The target was a response regulator receiver domain-containing protein from Flavobacterium. Receiver domains typically act as phosphorylation-controlled switches in bacterial signalling.

The target's sequence: MVFYADDDGDDLEVFTDIVSGLGRKVMTFSYGDALISQLKNPPPAAGIIFLDINMPLRSGFDILEEIRAAEHWRDLPVVMLSTSDNPDNVKKCMMLGANFYICKSPNFKKLSQSISRALTINWEVFQPSEKEFFCT

The starting binder, a nanobody of 117 residues: DVQLVESGGGVVQPGGSLRLSCVASGYSLRGILVGWYRQAPGKEREKVAHINPRYITDYADSAKGRFTISRDESKNTVYLQMNSLRPEDTAAYYCRAERLSLDEDYWGQGTLVTVSS

Predicted starting complex, target first:
Amino acid sequence: MVFYADDDGDDLEVFTDIVSGLGRKVMTFSYGDALISQLKNPPPAAGIIFLDINMPLRSGFDILEEIRAAEHWRDLPVVMLSTSDNPDNVKKCMMLGANFYICKSPNFKKLSQSISRALTINWEVFQPSEKEFFCT
Amino acid sequence: DVQLVESGGGVVQPGGSLRLSCVASGYSLRGILVGWYRQAPGKEREKVAHINPRYITDYADSAKGRFTISRDESKNTVYLQMNSLRPEDTAAYYCRAERLSLDEDYWGQGTLVTVSS
């Protein structure tokens, strides 16, 4: 199951369309703590998590930090999906333990390609360099 | 609320080895970025190494191939194994824990490493 947390309803719809079009099941959350609650109460369990950074109450940074603090979730793939291409934000996500960073593209085809790549990577063996971490 | 205590420093000859330890209390190191910094006399503090929650390491060029950072979350401890020590490695070594989600960081008091013949 693919999980995605973002407070932007349009972004949730676009993501759902993309992931469903790739033949994967998706569950979306309008804020980070809803995603955390679902992780604590499977089924469904997450196979991969996508996080927006700017969310109400707790940021994607806060949510990522909580996921990595729990031993049983430490190895869950987490992909940051954000409008920001700020190198400081990208580096911060890498240091917090995200697996990948996608800058949201207004181009649907580019966004779909980036999400598809994240869904096909074998995160058990792929350790990105700083250059490979950021997907344009 | 995070307290960091370094140990393992001392005097060693060139080519020798030391293992530094940093024990945290008041907060679990699981889920946060931890690292080692050093400051030689008359110089600015510089990064030596850090290790993130997924055990991804990053080393300063001066440390690559000689130093190894690791963590043991059951002991709430981070280590720096220093091999092939050189006189230019002489410095006070500081442990740093960074809660990046809150833009907060914590420093230990430091442990002195002296490399001299």
């Amino acid at each position: 199951m693919v999980f995605y947390a973002d407070d932007d309803g349009d972004d949730l719809e676009v993501f759902t369309d993309i992931v469903s079009g790739l033949g994967r099941k998706v569950m979306t959350f309008s804020y980070g703590d809803a995603l955390i609650s679902q992780l604590k109460n499977p089924p469904p369990a997450a196979g991969i998590i996508f996080l927006d950074i700017n969310m109400p109450l707790r940021s994607g940074f806060d949510i990522l930090e909580e996921i990595r603090a729990a031993e049983h979730w430490r190895d869950l793939p987490v992909v940051m999906l954000s409008t920001s291409d700020n190198p400081d934000n990208v580096k911060k996500c890498m240091m917090l333990g995200a697996n990948f960073y996608i800058c949201k593209s207004p181009n649907f085809k580019k966004l779909s390609q980036s999400i598809s790549r994240a869904l096909t990577i074998n995160w058990e063996v792929f350790q990105p360099s700083e250059k490979e971490f950021f997907c344009t | 609320d995070v307290q960091l205590v370094e140990s393992g420093g001392g005097v060693v000859q060139p080519g020798g080895s030391l293992r530094l330890s940093c024990v945290a209390s008041g907060y679990s190191l699981r889920g946060i970025l931890v690292g080692w910094y050093r400051q030689a006399p008359g110089k600015e503090r510089e990064k030596v190494a850090h290790i993130n929650p997924r055990y991804i390491t990053d080393y300063a060029d001066s440390a690559k191939g000689r130093f190894t950072i690791s963590r043991d979350e059951s002991k709430n401890t981070v280590y720096l194994q220093m091999n092939s020590l050189r006189p230019e490695d002489t410095a006070a070594y500081y442990c740093r824990a960074e809660r990046l989600s809150l833009d907060e960081d914590y420093w230990g008091q430091g442990t002195l490493v002296t490399v001299s013949s």

The site was mostly helical. One stretch of the target supplied Phe61, Asp62, Glu65, Arg68, Ala69, Glu71 and Arg74, and another supplied Lys91, Lys92, Met94, Met95 and Leu96. Loop residues, including Gly97 and Gln127, and the helical Glu130 completed a surface that mixed both charges with hydrophobic side chains.

All structures were computed, and every change in binding reflected a model's assessment of the predicted interface rather than a measurement. Each trial began from the best design so far, called the parent. Numbering runs sequentially along each chain, without an antibody numbering scheme, and mutations always refer to the binder.

Trial 1 combined G31H in CDR1 with I56N in CDR2. The binder's Gly31 grazed the target's Glu65, Arg68 and Ala69, while its Ile56 rested against the target's Gln127. Applied to this binder, the pair was predicted to be highly detrimental to binding. The variant could not be placed reliably, so its contacts were unknown. Histidine may have needed room that glycine had left free, or the polar asparagine may have packed less well than isoleucine.

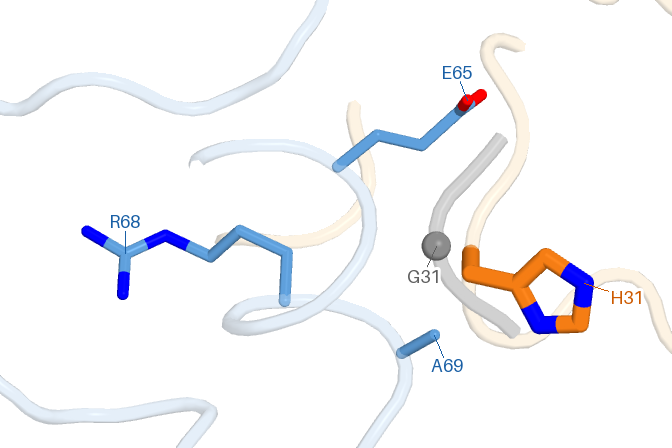
G31H beside the target's Glu65, Arg68 and Ala69, with the old side chain gray, the new one orange and target residues blue. Each close-up shows one of several predicted models, with close polar atoms joined by dashes; a bond that most other predictions lack is treated as absent in the text.

Trial 2 paired G31A with R99K. It revisited the glycine and altered Arg99 in CDR3, which formed a salt bridge with the target's Glu65. Per the model, these mutations probably impaired recognition severely, and no dependable pose emerged. Both looked mild, but alanine restricts the backbone more than glycine does, and lysine keeps arginine's charge without its broad hydrogen-bonding group. Either difference could have mattered.

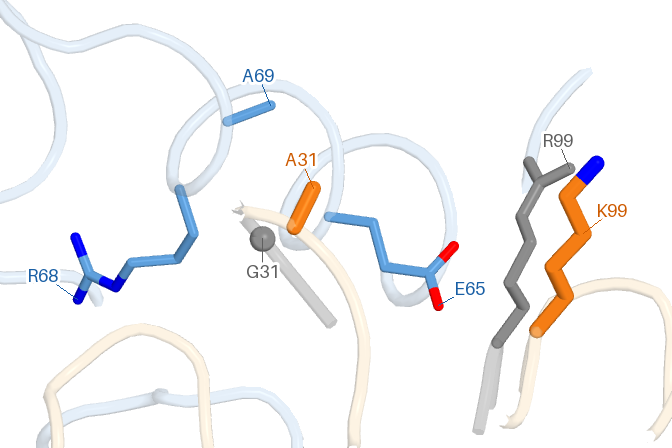
G31A and R99K with the target's Glu65, Arg68 and Ala69.

Trial 3 introduced S101Y and D103L in CDR3. Ser101 lay against the target's Phe61, Asp62 and Glu65 and hydrogen-bonded to that glutamate, while Asp103 made a salt bridge with the target's Lys92. With these mutations, predicted binding got much worse, and the binder's position became uncertain. Leucine could not replace the charge pair, and tyrosine may have been too large for the serine's niche.

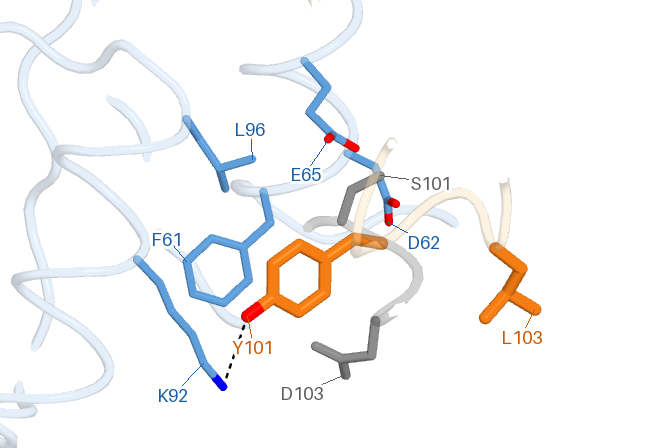
S101Y and D103L with the target's Phe61, Asp62, Glu65, Lys92 and Leu96.

Trial 4 brought together G31R, L33N and Y55R. Besides Gly31, it changed Leu33, which packed against the target's Met95, and Tyr55, which leaned on the target's Arg74. Against the parent, the variant lost heavily on predicted affinity and had no convincing docked arrangement. Crowding at position 31 or a polar amide against methionine were plausible causes, though the trial could not single out any mutation.

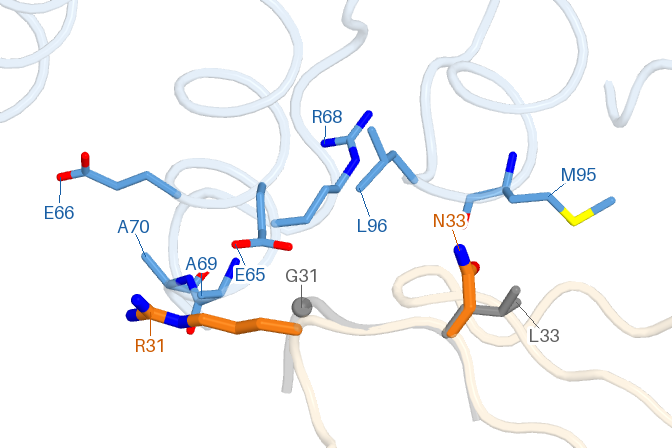
G31R and L33N overlaid on the parent's pose, near the target's Glu65, Arg68, Ala69, Met95 and Leu96.

Trial 5 tested N52V, L100D and D103Y. Asn52 hydrogen-bonded to the backbone of the target's Met94 and touched Met95. Leu100 nestled against the target's Lys92, Met95 and Leu96, with a backbone hydrogen bond to Lys92, the salt-bridge partner of Asp103. Compared with the parent, this binder showed a large loss of predicted affinity. Its geometry was unresolved, but valine cannot make a side-chain hydrogen bond, aspartate is costly to bury among hydrophobic groups, and tyrosine lacks the charge for a salt bridge.

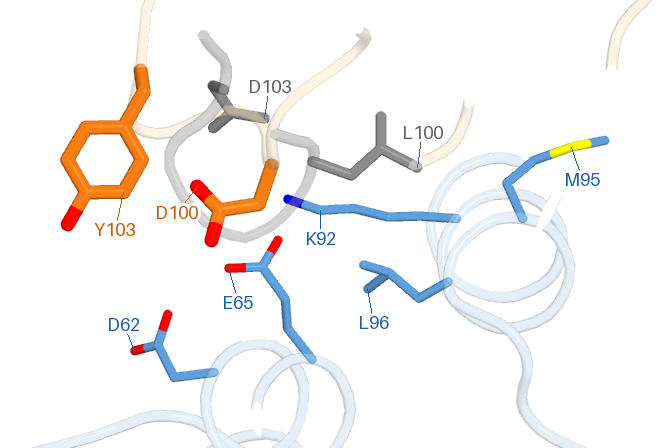
L100D and D103Y overlaid on the parent's pose, with the target's Asp62, Glu65, Lys92, Met95 and Leu96.

Trial 6 combined G31Q and S101G, changing two small residues that bordered the target's Glu65. Together they were predicted to be very harmful to binding, and the model settled on no clear complex. Glycine at 101 may have loosened CDR3. However, every replacement of Gly31 so far had accompanied a steep decline, so the glutamine was also a suspect.

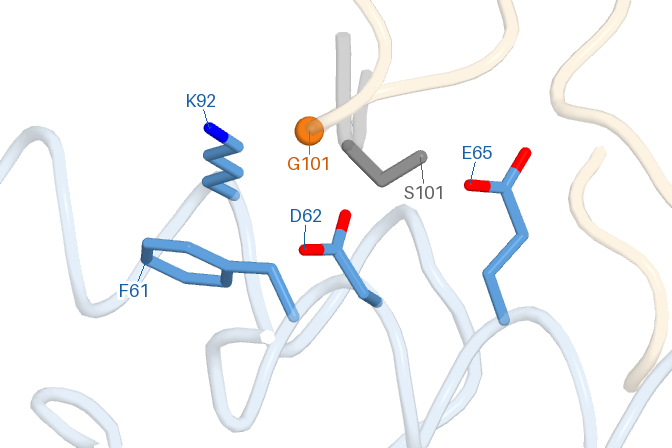
S101G with the target's Phe61, Asp62, Glu65 and Lys92.

Trial 7 made the mutations P53L, R99A and S101T. Pro53 in CDR2 sat against the target's Arg68 and Leu96, while Arg99 and Ser101 both engaged its Glu65. According to the model, recognition was probably greatly weakened, leaving no trustworthy contacts to inspect. Alanine removed the charge at 99, threonine added a branch at 101, and leucine gave up proline's rigidity, any of which might have unsettled the fit.

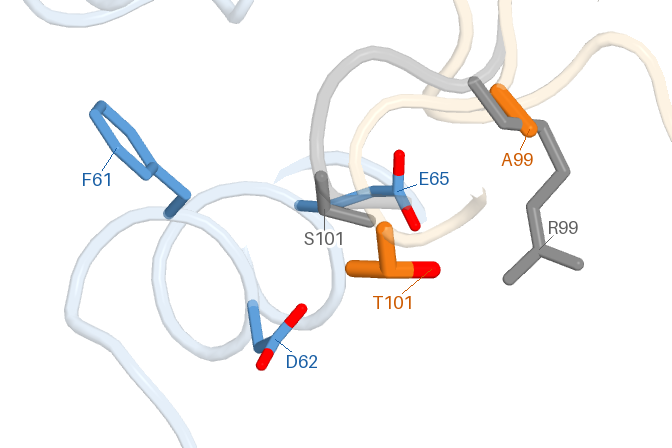
S101T and R99A overlaid on the parent's pose, with the target's Phe61, Asp62 and Glu65.

Trial 8 paired N52W with S101N, replacing the residues hydrogen-bonded to the target's Met94 backbone and Glu65. Here, predicted binding fell sharply, and the placement was unreliable. Both new side chains were larger, which suggested that at least one of these positions had little spare room.

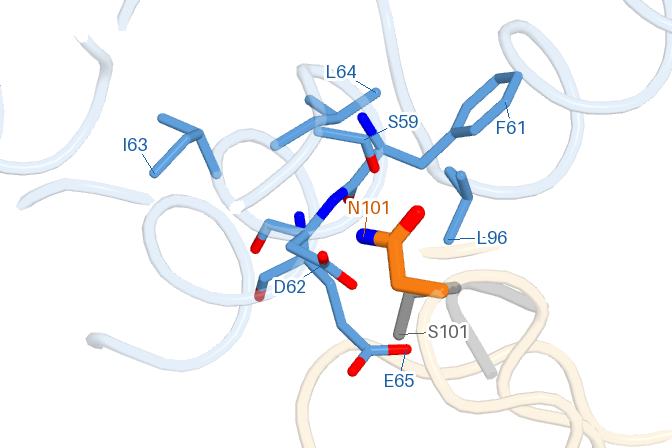
S101N overlaid on the parent's pose, near the target's Phe61, Asp62, Glu65 and Leu96.

Trial 9 introduced I32R and L100F. Ile32 in CDR1 only brushed the target's Glu65, whereas Leu100 pressed against Lys92, Met95 and Leu96. The variant fell far behind the parent on predicted affinity, without a well-defined binding mode. Arginine might have disturbed the packing of CDR1, or the flat phenyl ring might have fitted poorly in leucine's place.

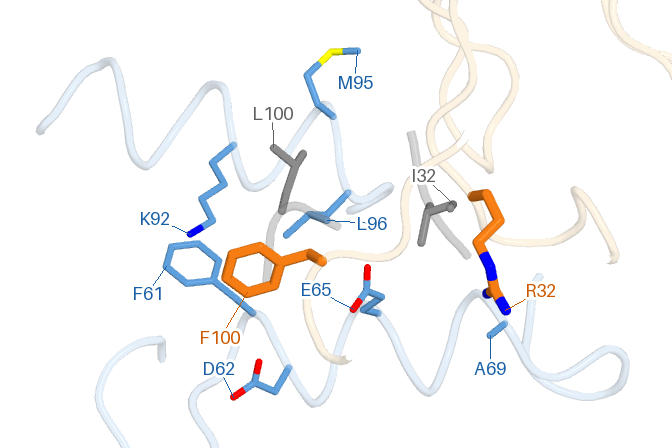
L100F and I32R with target residues including Glu65, Lys92, Met95 and Leu96.

Trial 10 tested I32L and V34L in CDR1. Ile32 had only its glancing contact with the target's Glu65, and Val34 had no consistent contact at all. Relative to the parent, this binder showed a gain in predicted affinity and became the new parent. The leucines themselves added no contacts, but the backbones of the binder's Leu100 and Ser101 now hydrogen-bonded to Glu65. Repacking within the nanobody may have positioned CDR3 better, an indirect effect that could not be assigned to either leucine alone.

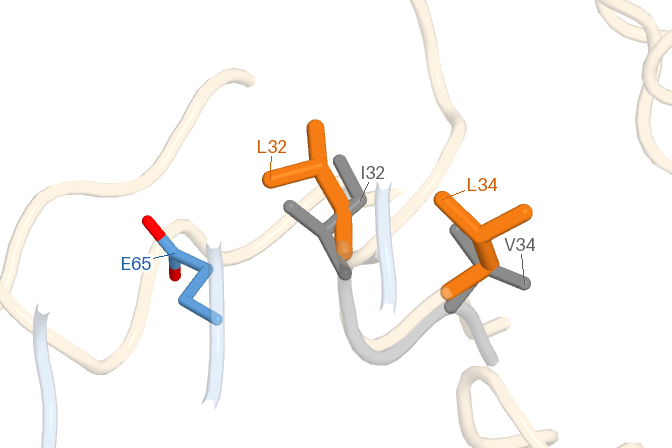
I32L and V34L with the target's Glu65.

Trial 11 combined R30Y and L100M. In the new parent, Arg30 in CDR1 touched the target's Ala69 and formed a salt bridge with Glu71, although it lay near the like-charged Arg74. Leu100 held its hydrophobic patch and made backbone hydrogen bonds to the target's Glu65 and Lys92. The pair was predicted to be strongly detrimental, and the model could not locate the binder with confidence. Losing the charge at 30 may have contributed, as may replacing leucine's branched shape with a flexible chain.

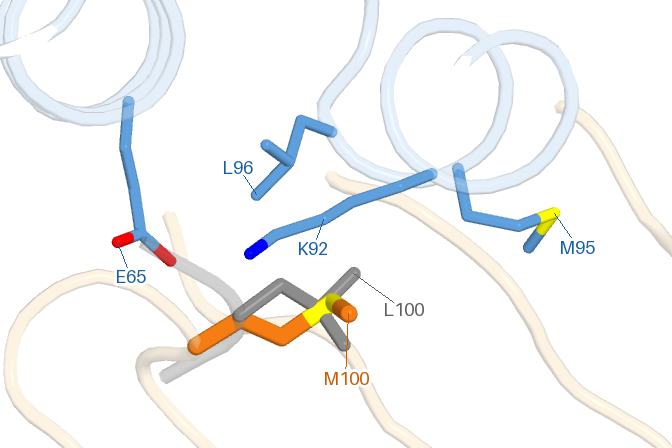
L100M with the target's Glu65, Lys92, Met95 and Leu96.

Trial 12 paired L29I with S101A. Leu29 made no lasting target contact, while Ser101 now hydrogen-bonded to both Asp62 and Glu65 of the target. Per the model, the mutations probably left recognition about intact, and the parent was kept. Ile29 stayed off the target. Ala101 lost the side-chain hydrogen bonds but retained the packing against Phe61, Asp62 and Glu65, and the backbone bond to Glu65. Elsewhere, the binder's Tyr55 lost hold of Arg74, and its Leu100 stopped packing on Lys92. The serine's hydroxyl thus appeared dispensable, and a compact shape probably mattered more.

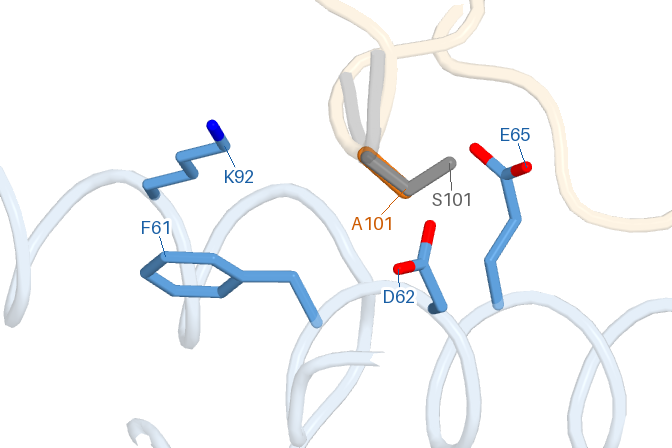
S101A with the target's Phe61, Asp62, Glu65 and Lys92.

Trial 13 introduced R30W and Y55Q. Arg30 paired with the target's Glu71, and the parent's Tyr55 both packed on and hydrogen-bonded to the target's Arg74. With this pair, predicted binding got worse. Trp30 lay across Ala69, Glu71 and Arg74 without a salt bridge, and Gln55 made no persistent contact. Since trial 12 had tolerated losing the tyrosine's contacts, the missing charge at 30 was the likelier cause, though it was not isolated.

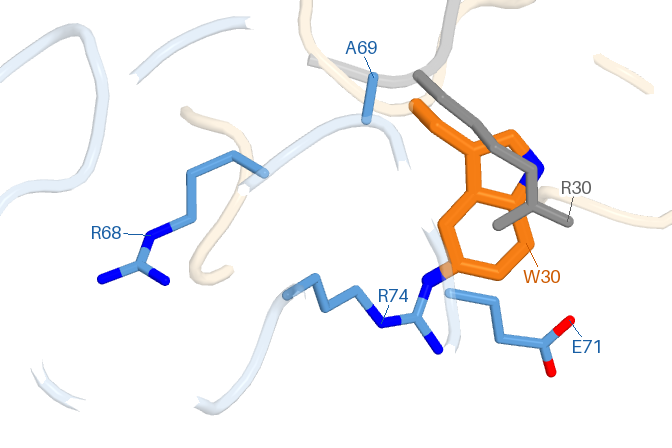
R30W with the target's Arg68, Ala69, Glu71 and Arg74.

Trial 14 brought together H50V, Y55R and L102R. His50 in CDR2 had touched the target's Met95 in the starting design but no longer did so consistently. Tyr55 engaged the target's Arg74, and Leu102 in CDR3 skimmed its Asp62. Against the parent, the variant won on predicted affinity, and all three mutations were carried forward. Arg102 formed a salt bridge with Asp62, Val50 stayed clear of the target, and Arg55 sat near the like-charged Arg74. The new charge pair was the most plausible benefit, and Arg55 may simply have been tolerated. Its presence here also suggested that the other mutations had driven the loss in trial 4.

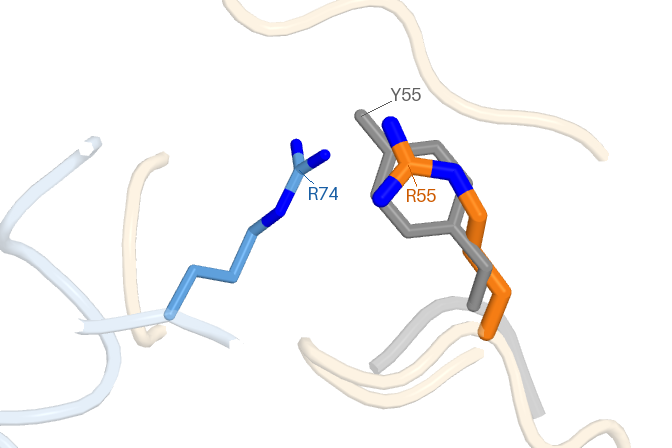
Y55R with the target's Arg74.

Trial 15 tested D58E and R102K. Asp58, in CDR2, had no regular contact with the target, while Arg102 paired with the target's Asp62. The resulting binder showed higher predicted affinity and became the parent. Glu58 formed a salt bridge with the target's Lys91 and packed on Met95, despite approaching the like-charged Glu130. Lys102 kept the bridge to Asp62, while the binder's Arg99 lost some packing against Glu65. Glutamate's extra methylene probably supplied reach that aspartate lacked, although the lysine could have contributed too.

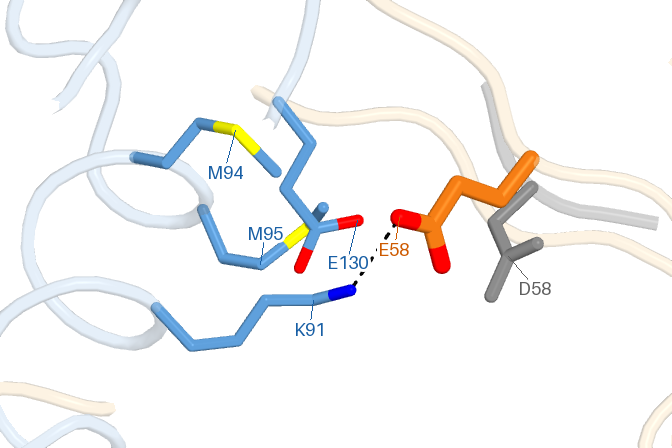
D58E with the target's Lys91, Met94, Met95 and Glu130.

Trial 16 combined L33F, R55E and E58K. Leu33 rested on the target's Met95, Arg55 lay near its Arg74, and Glu58 engaged Lys91 and Met95. The combination was predicted to be detrimental to binding, so the parent stood. Phe33 still touched Met95, and both charge reversals found partners, Glu55 with Arg74 and Lys58 with Glu130. Removing like-charge pairings was therefore not enough, and the contacts did not fully explain the decline. Position 58 had given up Lys91 and Met95, which may have been the more valuable partners, or the phenylalanine may have fitted less well.

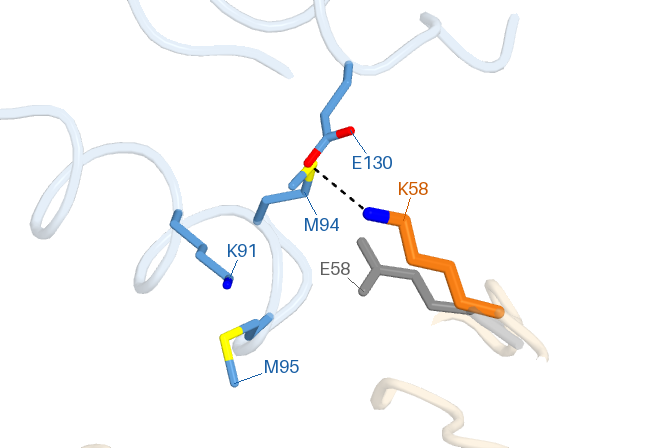
E58K with the target's Lys91, Met94, Met95 and Glu130.

The best design overall came from trial 15. It carried I32L, V34L, H50V, Y55R, D58E and L102K, had a confidently modelled interface, and was predicted to bind far better than the starting nanobody.

Its sequence: DVQLVESGGGVVQPGGSLRLSCVASGYSLRGLLLGWYRQAPGKEREKVAVINPRRITEYADSAKGRFTISRDESKNTVYLQMNSLRPEDTAAYYCRAERLSKDEDYWGQGTLVTVSS

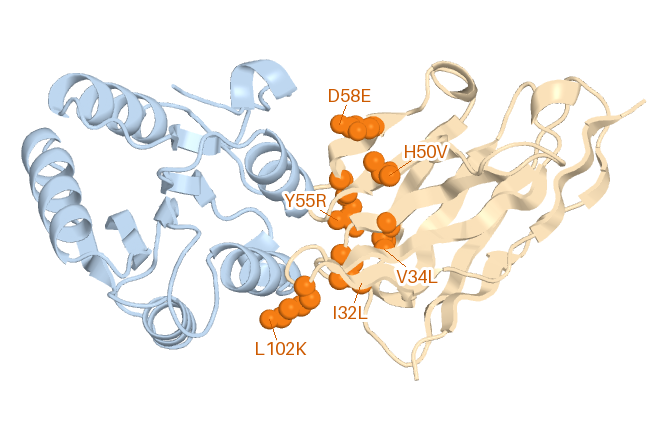
The final complex, with the target pale blue, the binder pale orange and side chains that differ from the start shown as orange spheres.

The predictions favored a binder that covered the target's Met95 and Leu96 with Leu33, Pro53 and Leu100, while Asn52 hydrogen-bonded to the Met94 backbone. They favored a small residue at binder position 101, serine or alanine, with its backbone directed at the target's Glu65. Leucines at 32 and 34 seemed to support this arrangement indirectly.

Around that core, the predictions favored matched charges: the binder's Arg30 for the target's Glu71, Arg99 for Glu65, lysine or arginine at 102 for Asp62, Asp103 for Lys92, and the longer acid, glutamate, at 58 for Lys91. Position 55 appeared more permissive. The changes to avoid were replacing Gly31 or Leu100, enlarging positions 52 or 101, and giving up established salt bridges. Because every trial changed several residues together, these preferences remained inferences from combinations.